Side-chain substitutions in a minibinder against an Aquirufa methyltransferase

A binder at this site must cover exposed hydrocarbon side chains while accommodating the acids and amides around them, which are costly to strip of water. The target is methylated-DNA--[protein]-cysteine S-methyltransferase from Aquirufa, and the binder is a 65-residue minibinder. All structures and changes in binding described here come from computation, not measurement.

Target sequence: MPNSEFYFSSPIGILRVELADAGLRSCSFVEVEESEKNFHSVEIQLIKEILETYFKTGILQEYQIDPSVGTLFQQKVWAALREIPTGTTATYAEIAKRLEMPKGAQAVGNANGQNPILLFHPCHRVIGSTGKLVGYSGGLWRKEWLLAKEGATLF

Starting binder: SLADYPYPREDILAAARRLARMIRRRRAHPSGSRARRRRARRADRRHVRTIERLMRANGISLDEV

A model of the two together, with the target as the first chain:
């Protein structure tokens, strides 16, 4: 089956989501919805309900991630992100230490920034060692919004 | 709601089979903290209930998955 895609209108912009048989492949903010490419399926409706609940409550119910997305290292970093509870944050160095790479904060930061599946890989929960919001592929204002929605303390 | 939308039979079966494969794969290769695994199991149960409801509303037997 070919990959499916759909668009979701959120309080902070339009999300484009890609889905394959094995799970989510991408989730990113876009400027314009391409409604001709919207698919309708059972899984798409389930994911839309997950997103609706997240934007109402700050709680994102888990959904399967396509295991073929990303390099092995990227997948290790993104898996570690999913261990960060909503309402909390971790530093790049803390993630690197968890991966047994105590000098790997830059490599973790690069993999974090290459995250193709926003929200479901919670890269917005990773911050700099001083508590600063260093970067976010959706823009720092969205990162700040998401952390506030989740009840995380911002510096 | 999902129950009110007329999904094609093959789409419902495909969704049920994908969900079953995803759950089997996850259980065969468990990862993450105890708390994260608990959250994942809760999400699985919710998705299973939703899919089963949709199958019943469309006359699809659970044996077909």

The site includes a target helix bearing Ser41, Val42, Glu43, Gln45, Leu46 and Glu49, loops around Asp21 and Gln61 to Gln64, and the helical residues Arg82 and Glu83. Each round makes one substitution in the best design so far and compares the variant with that design.

The first round tests R46M in the binder's second helix, where Arg46 rests against target Gln61 and hydrogen-bonds to it. The predicted outcome is essentially no change in affinity, and arginine stays. Methionine keeps the contact without the hydrogen bond, suggesting that this bond contributes little.

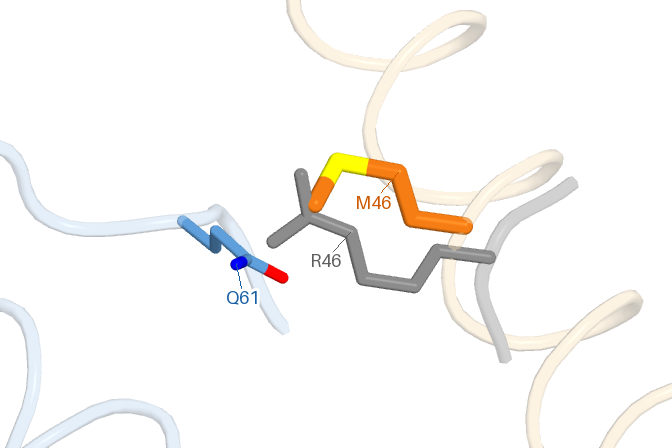
R46M beside target Gln61, with the old side chain in gray, the new one in orange and target residues in blue, as in all close-ups. Dashes in these pictures mark polar contacts in a single prediction; some don't hold up in repeat predictions, and the text doesn't count them.

Next, A15R is examined in the first helix, where the binder's Ala15 sits against target Val42. Predicted binding is greatly diminished, and the substitution is dropped. The variant cannot be placed on the target with confidence, possibly because a long, charged chain does not fit the space of a methyl group.

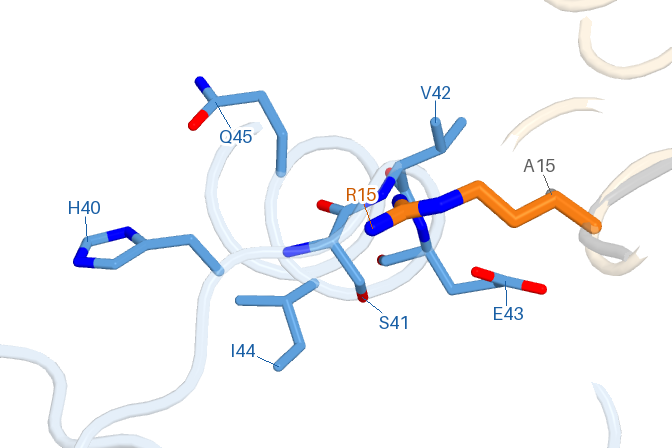
A15R, with the variant laid onto the earlier design's pose, near target residues His40 to Gln45.

Y7F removes the hydroxyl from Tyr7, which lies in the binder's N-terminal loop against target Ser41 and Val42. With it, the binder is predicted to bind far more tightly, and this becomes the best design so far. Phe7 keeps those contacts and also reaches Gln45. Nearby, binder Tyr5 meets Gln45, Asp11 hydrogen-bonds to Ser41, and Arg18 contacts His40. The ring may settle better without its hydroxyl, drawing its neighbors toward the target.

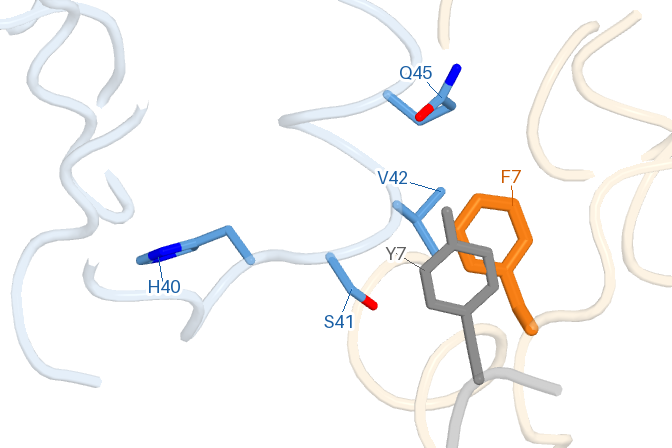
Y7F with target His40, Ser41, Val42 and Gln45.

F7G deletes the binder ring that now covers target Ser41, Val42 and Gln45. It is predicted to be detrimental to binding and is not kept. Glycine makes no lasting contact. Binder Tyr5 moves against Ser41 and Val42, and Ser33 gains a backbone hydrogen bond with target Glu83, but these apparently cannot replace the ring.

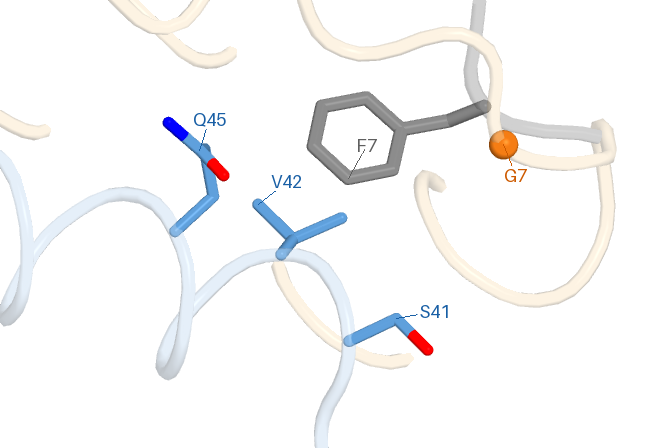
F7G with target Ser41, Val42 and Gln45.

Y5F removes the hydroxyl from Tyr5, a binder loop residue touching target Gln45. Relative to the best design so far, computed binding is about equivalent, so tyrosine remains. Phenylalanine makes the same contact, and the hydroxyl seems unimportant here.

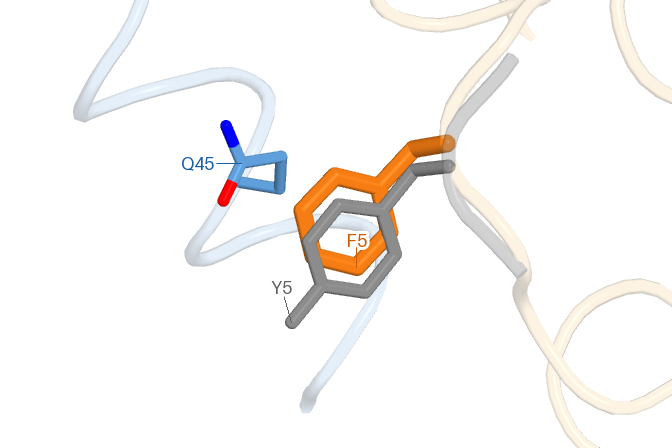
Y5F beside target Gln45.

F7L exchanges the binder's ring over target Ser41, Val42 and Gln45 for a branched aliphatic chain. According to the prediction, this makes the binder worse at holding the target, and Phe7 stays. Leucine reaches only Val42, which suggests that the position needs a broad, flat surface more than hydrophobicity alone.

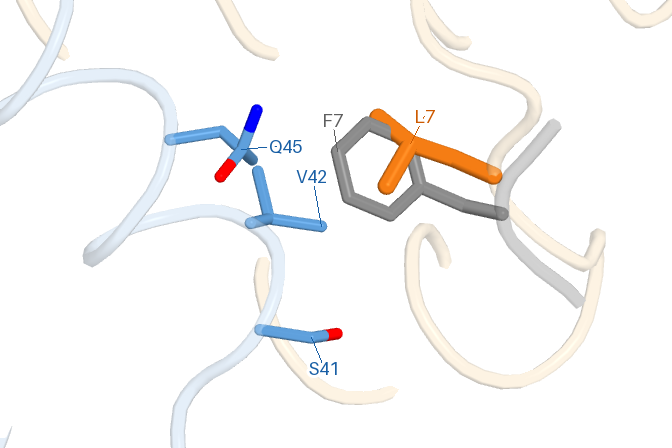
F7L with target Ser41, Val42 and Gln45.

F7H places a smaller, polar ring where binder Phe7 meets Ser41, Val42 and Gln45. The predicted result is little change in affinity, and phenylalanine is retained. Histidine contacts Ser41 and Val42 and hydrogen-bonds to the serine, perhaps offsetting the loss of Gln45. Farther off, binder Ser33 gains hydrogen bonds to target Glu83, and Arg36 touches target Arg82. A polar ring therefore seems acceptable, so the drawback of tyrosine may lie in its length or the placement of its hydroxyl.

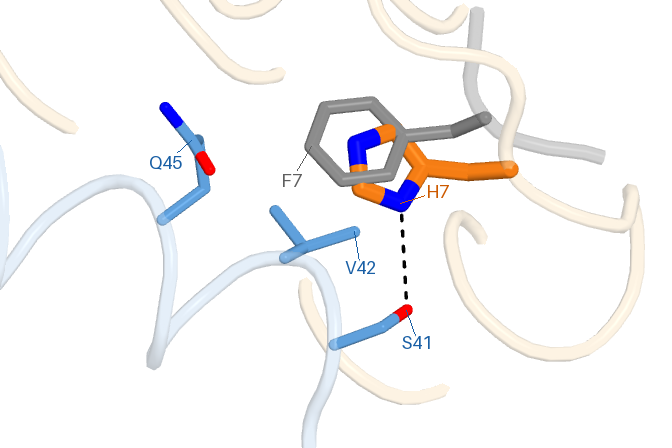
F7H with target Ser41, Val42 and Gln45.

I12L shifts the branch point of Ile12, a residue in the binder's first helix that only grazes target Val42. Modelled binding is diminished, and the substitution is discarded. Leucine actually makes fuller contact with Val42, so the contacts do not explain the loss.

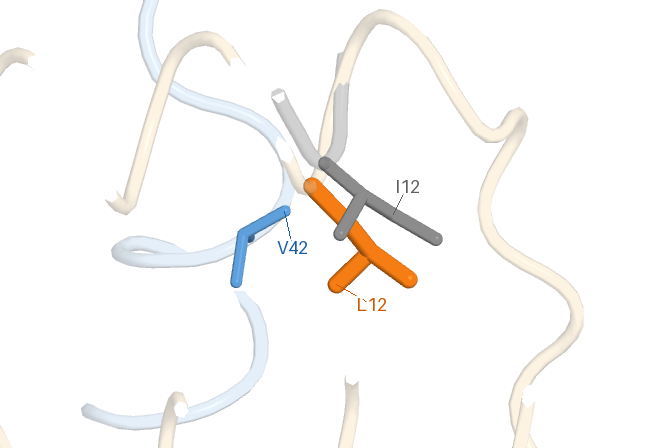
I12L beside target Val42.

S1G trims the binder's first residue, which lightly brushes target Glu49. In the model, the binder appears to bind about as tightly, and serine is left in place. Glycine is just as marginal a partner for Glu49, as might be expected at a chain end.

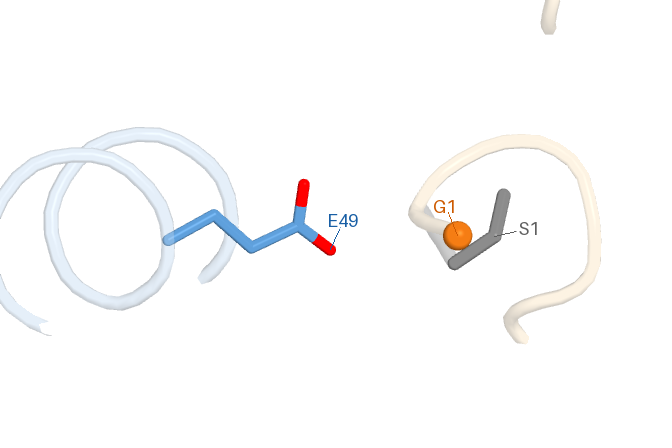
S1G beside target Glu49.

R18H alters the first helix where binder Arg18 lies against target Asp21 and His40 and forms a salt bridge with Glu43. The substitution is predicted to harm binding and is not adopted. Histidine touches Asp21 and hydrogen-bonds to its backbone, but loses His40 and the salt bridge. This acidic patch probably favors the reach and positive charge of arginine.

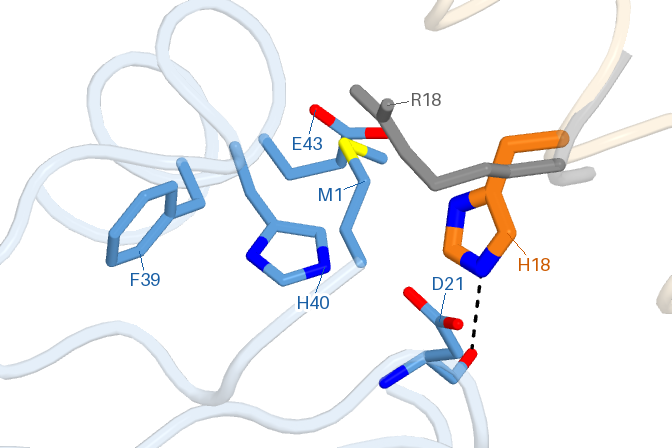
R18H with target Met1, Asp21, Phe39, His40 and Glu43.

L19V shortens Leu19 in the binder's first helix, which has only glancing contact with target Gln64. Predicted binding is comparable to that of the best design so far, which stands. Valine has no persistent contact with the target, implying that the original one matters little.

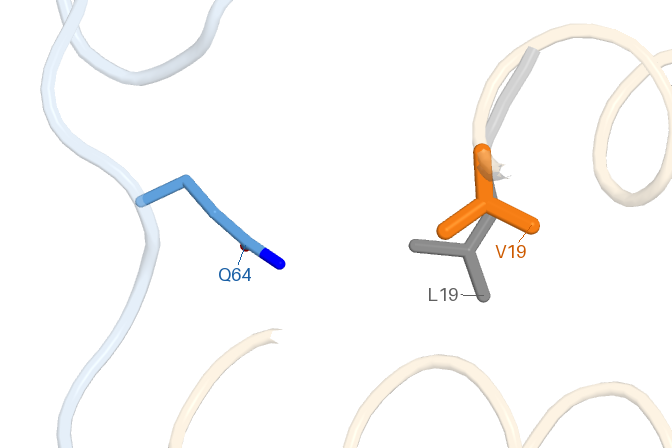
L19V near target Gln64.

T50L replaces Thr50 in the binder's second helix, a small polar residue that at this stage only skims target Leu46. The prediction makes the binder better at holding the target, and Leu50 is carried forward. It nestles against Leu46, where a longer, wholly nonpolar chain probably shields more hydrocarbon from water.

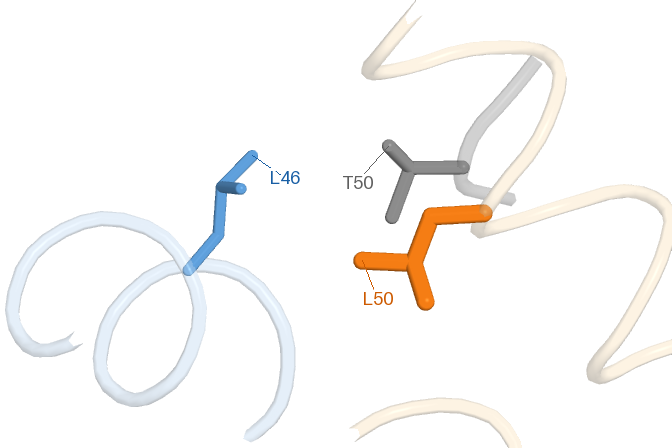
T50L beside target Leu46.

A15M puts a flexible, uncharged chain in place of the binder's methyl group against target Val42. The predicted outcome is a large loss of affinity, so alanine stays. As with arginine, no reliable bound arrangement emerges. Size, more than charge, is the likely common cause.

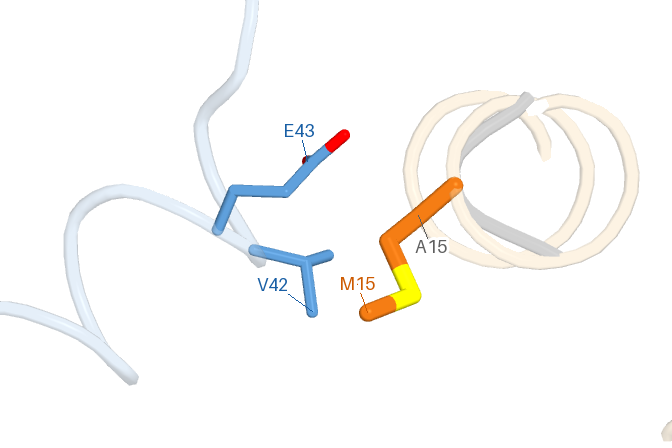
A15M with target Val42 and Glu43.

M22Y introduces a ring in the first helix, where binder Met22 lies against target Gln64. Computed binding is enhanced, and the variant becomes the best design so far. Tyr22 also rests on Gln64, and its flat face may suit the planar amide. Other contacts shift as well: binder Arg36 gains a salt bridge with Glu62 and touches Arg82, and Ala43 meets Gln61, while Tyr5 leaves Gln45 and Arg26 loses its hydrogen bond to Gln64. The benefit may therefore come partly from a repositioning of the binder.

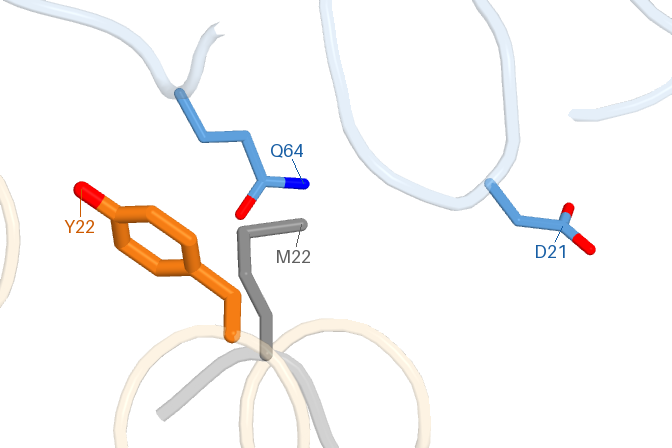
M22Y with target Asp21 and Gln64.

A15L sets a branched hydrophobic chain where binder Ala15 meets target Val42. With it, the binder is expected to bind far less tightly, and the change is rejected. Leucine touches both Val42 and Glu43. Binder Leu2 gains a backbone hydrogen bond with Glu49 and Arg18 a salt bridge with Asp21, while Ala43 loses Glu62. Taken with arginine and methionine, this suggests that bulk at position 15 keeps the helix from seating closely, whatever contacts are added.

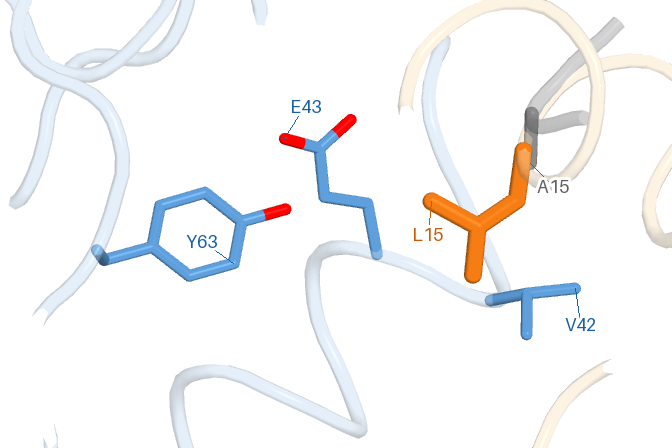
A15L with target Val42, Glu43 and Tyr63.

D11I makes a nonpolar residue of Asp11, which hydrogen-bonds from the binder's first helix to target Ser41. It is predicted to weaken binding, and aspartate is kept. Isoleucine makes only faint contact with Ser41 and Val42 and cannot accept a hydrogen bond, which probably accounts for the loss.

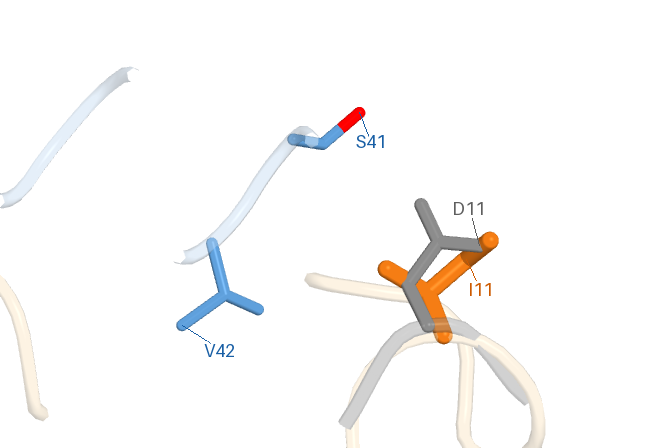
D11I with target Ser41 and Val42.

F7D substitutes a short acid for the binder ring over target Ser41, Val42 and Gln45. Against the best design so far, predicted binding is far worse, and Phe7 remains. Aspartate finds no stable partner, and binder Leu2 loses Gln45, Leu46 and Glu49, while Arg18 and Tyr22 gain interactions with Asp21. The N-terminal loop seems to come away, plausibly because a carboxylate offers little cover for Val42 and is unwelcome near the helix's glutamates.

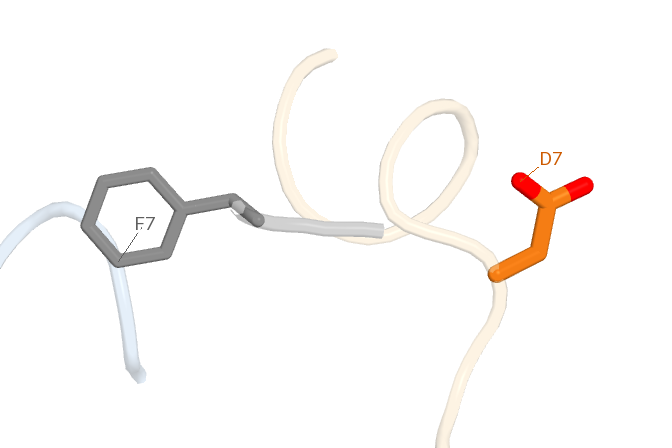
F7D, with the old binder laid onto the new pose and no target residue close enough to be drawn.

I12V removes a methyl group from binder Ile12, at the fringe of target Val42. According to the prediction, the binder is no better or worse at holding the target, and isoleucine stays. Valine keeps the same light contact. Unlike leucine, it shares isoleucine's branching next to the backbone, which may be what suits this position.

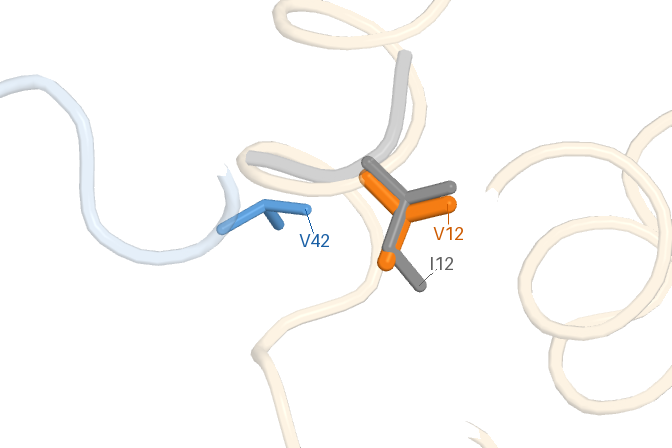
I12V beside target Val42.

L2R puts a positive charge in the N-terminal loop, where binder Leu2 lies across target Gln45, Leu46 and Glu49. The predicted outcome is a loss of affinity, and leucine is retained. Arginine forms no steady interaction, even with Glu49, although binder Leu54 gains contact with Val42. Nonpolar cover for Leu46 is probably worth more here than a possible salt bridge.

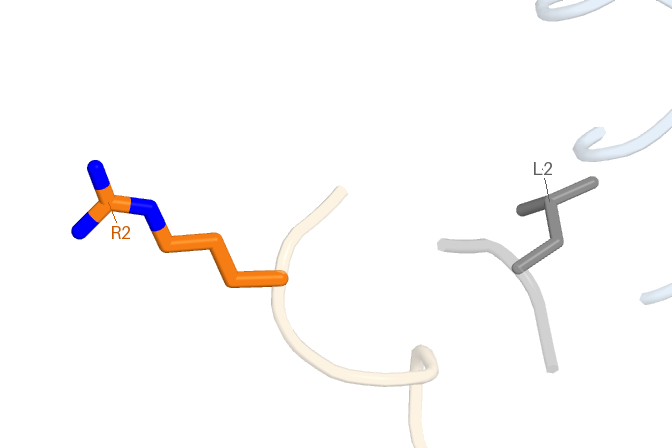
L2R, with the old binder laid onto the new pose and no target residue near enough to be drawn.

The best design overall carries Y7F, T50L and M22Y. It is predicted to bind far better than the starting design, and its interface is modelled with confidence.

Final binder: SLADYPFPREDILAAARRLARYIRRRRAHPSGSRARRRRARRADRRHVRLIERLMRANGISLDEV

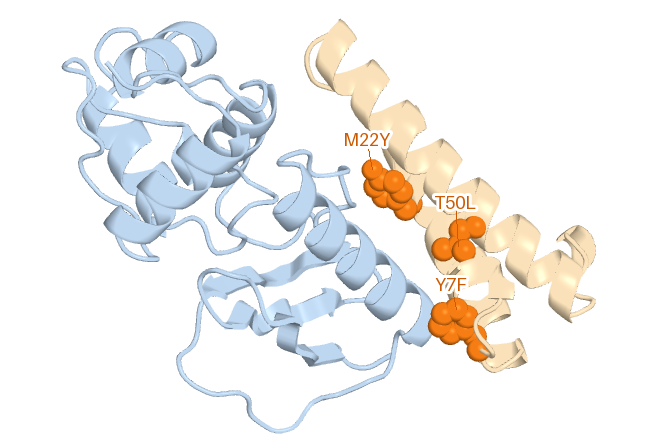
The final complex, with the target in pale blue, the binder in pale orange and the side chains that differ from the start as orange spheres.

The predictions favor a binder that fits closely along the target helix from Ser41 to Glu49. Binder position 7 calls for a compact aromatic ring, phenylalanine or histidine, over Ser41 and Val42. Position 15 needs to stay small against Val42, as alanine is. Leucines at positions 2 and 50 cover target Leu46, and tyrosine at position 22 is preferred to methionine against Gln64. The favored polar partners are Asp11 for target Ser41 and Arg18 for target Glu43. In the final model, binder Ser33, Arg36 and Arg39 also engage the target's Glu62, Arg82 and Glu83 region, though no substitution tests them.

The changes tried at binder positions 1, 5, 19 and 46 make little predicted difference, as does valine at 12. The predictions argue most strongly against bulk at position 15 and an acid at 7. They also disfavor tyrosine, leucine or glycine at 7, arginine at 2, leucine at 12, and giving up the hydrogen bond at 11 or the salt bridge at 18.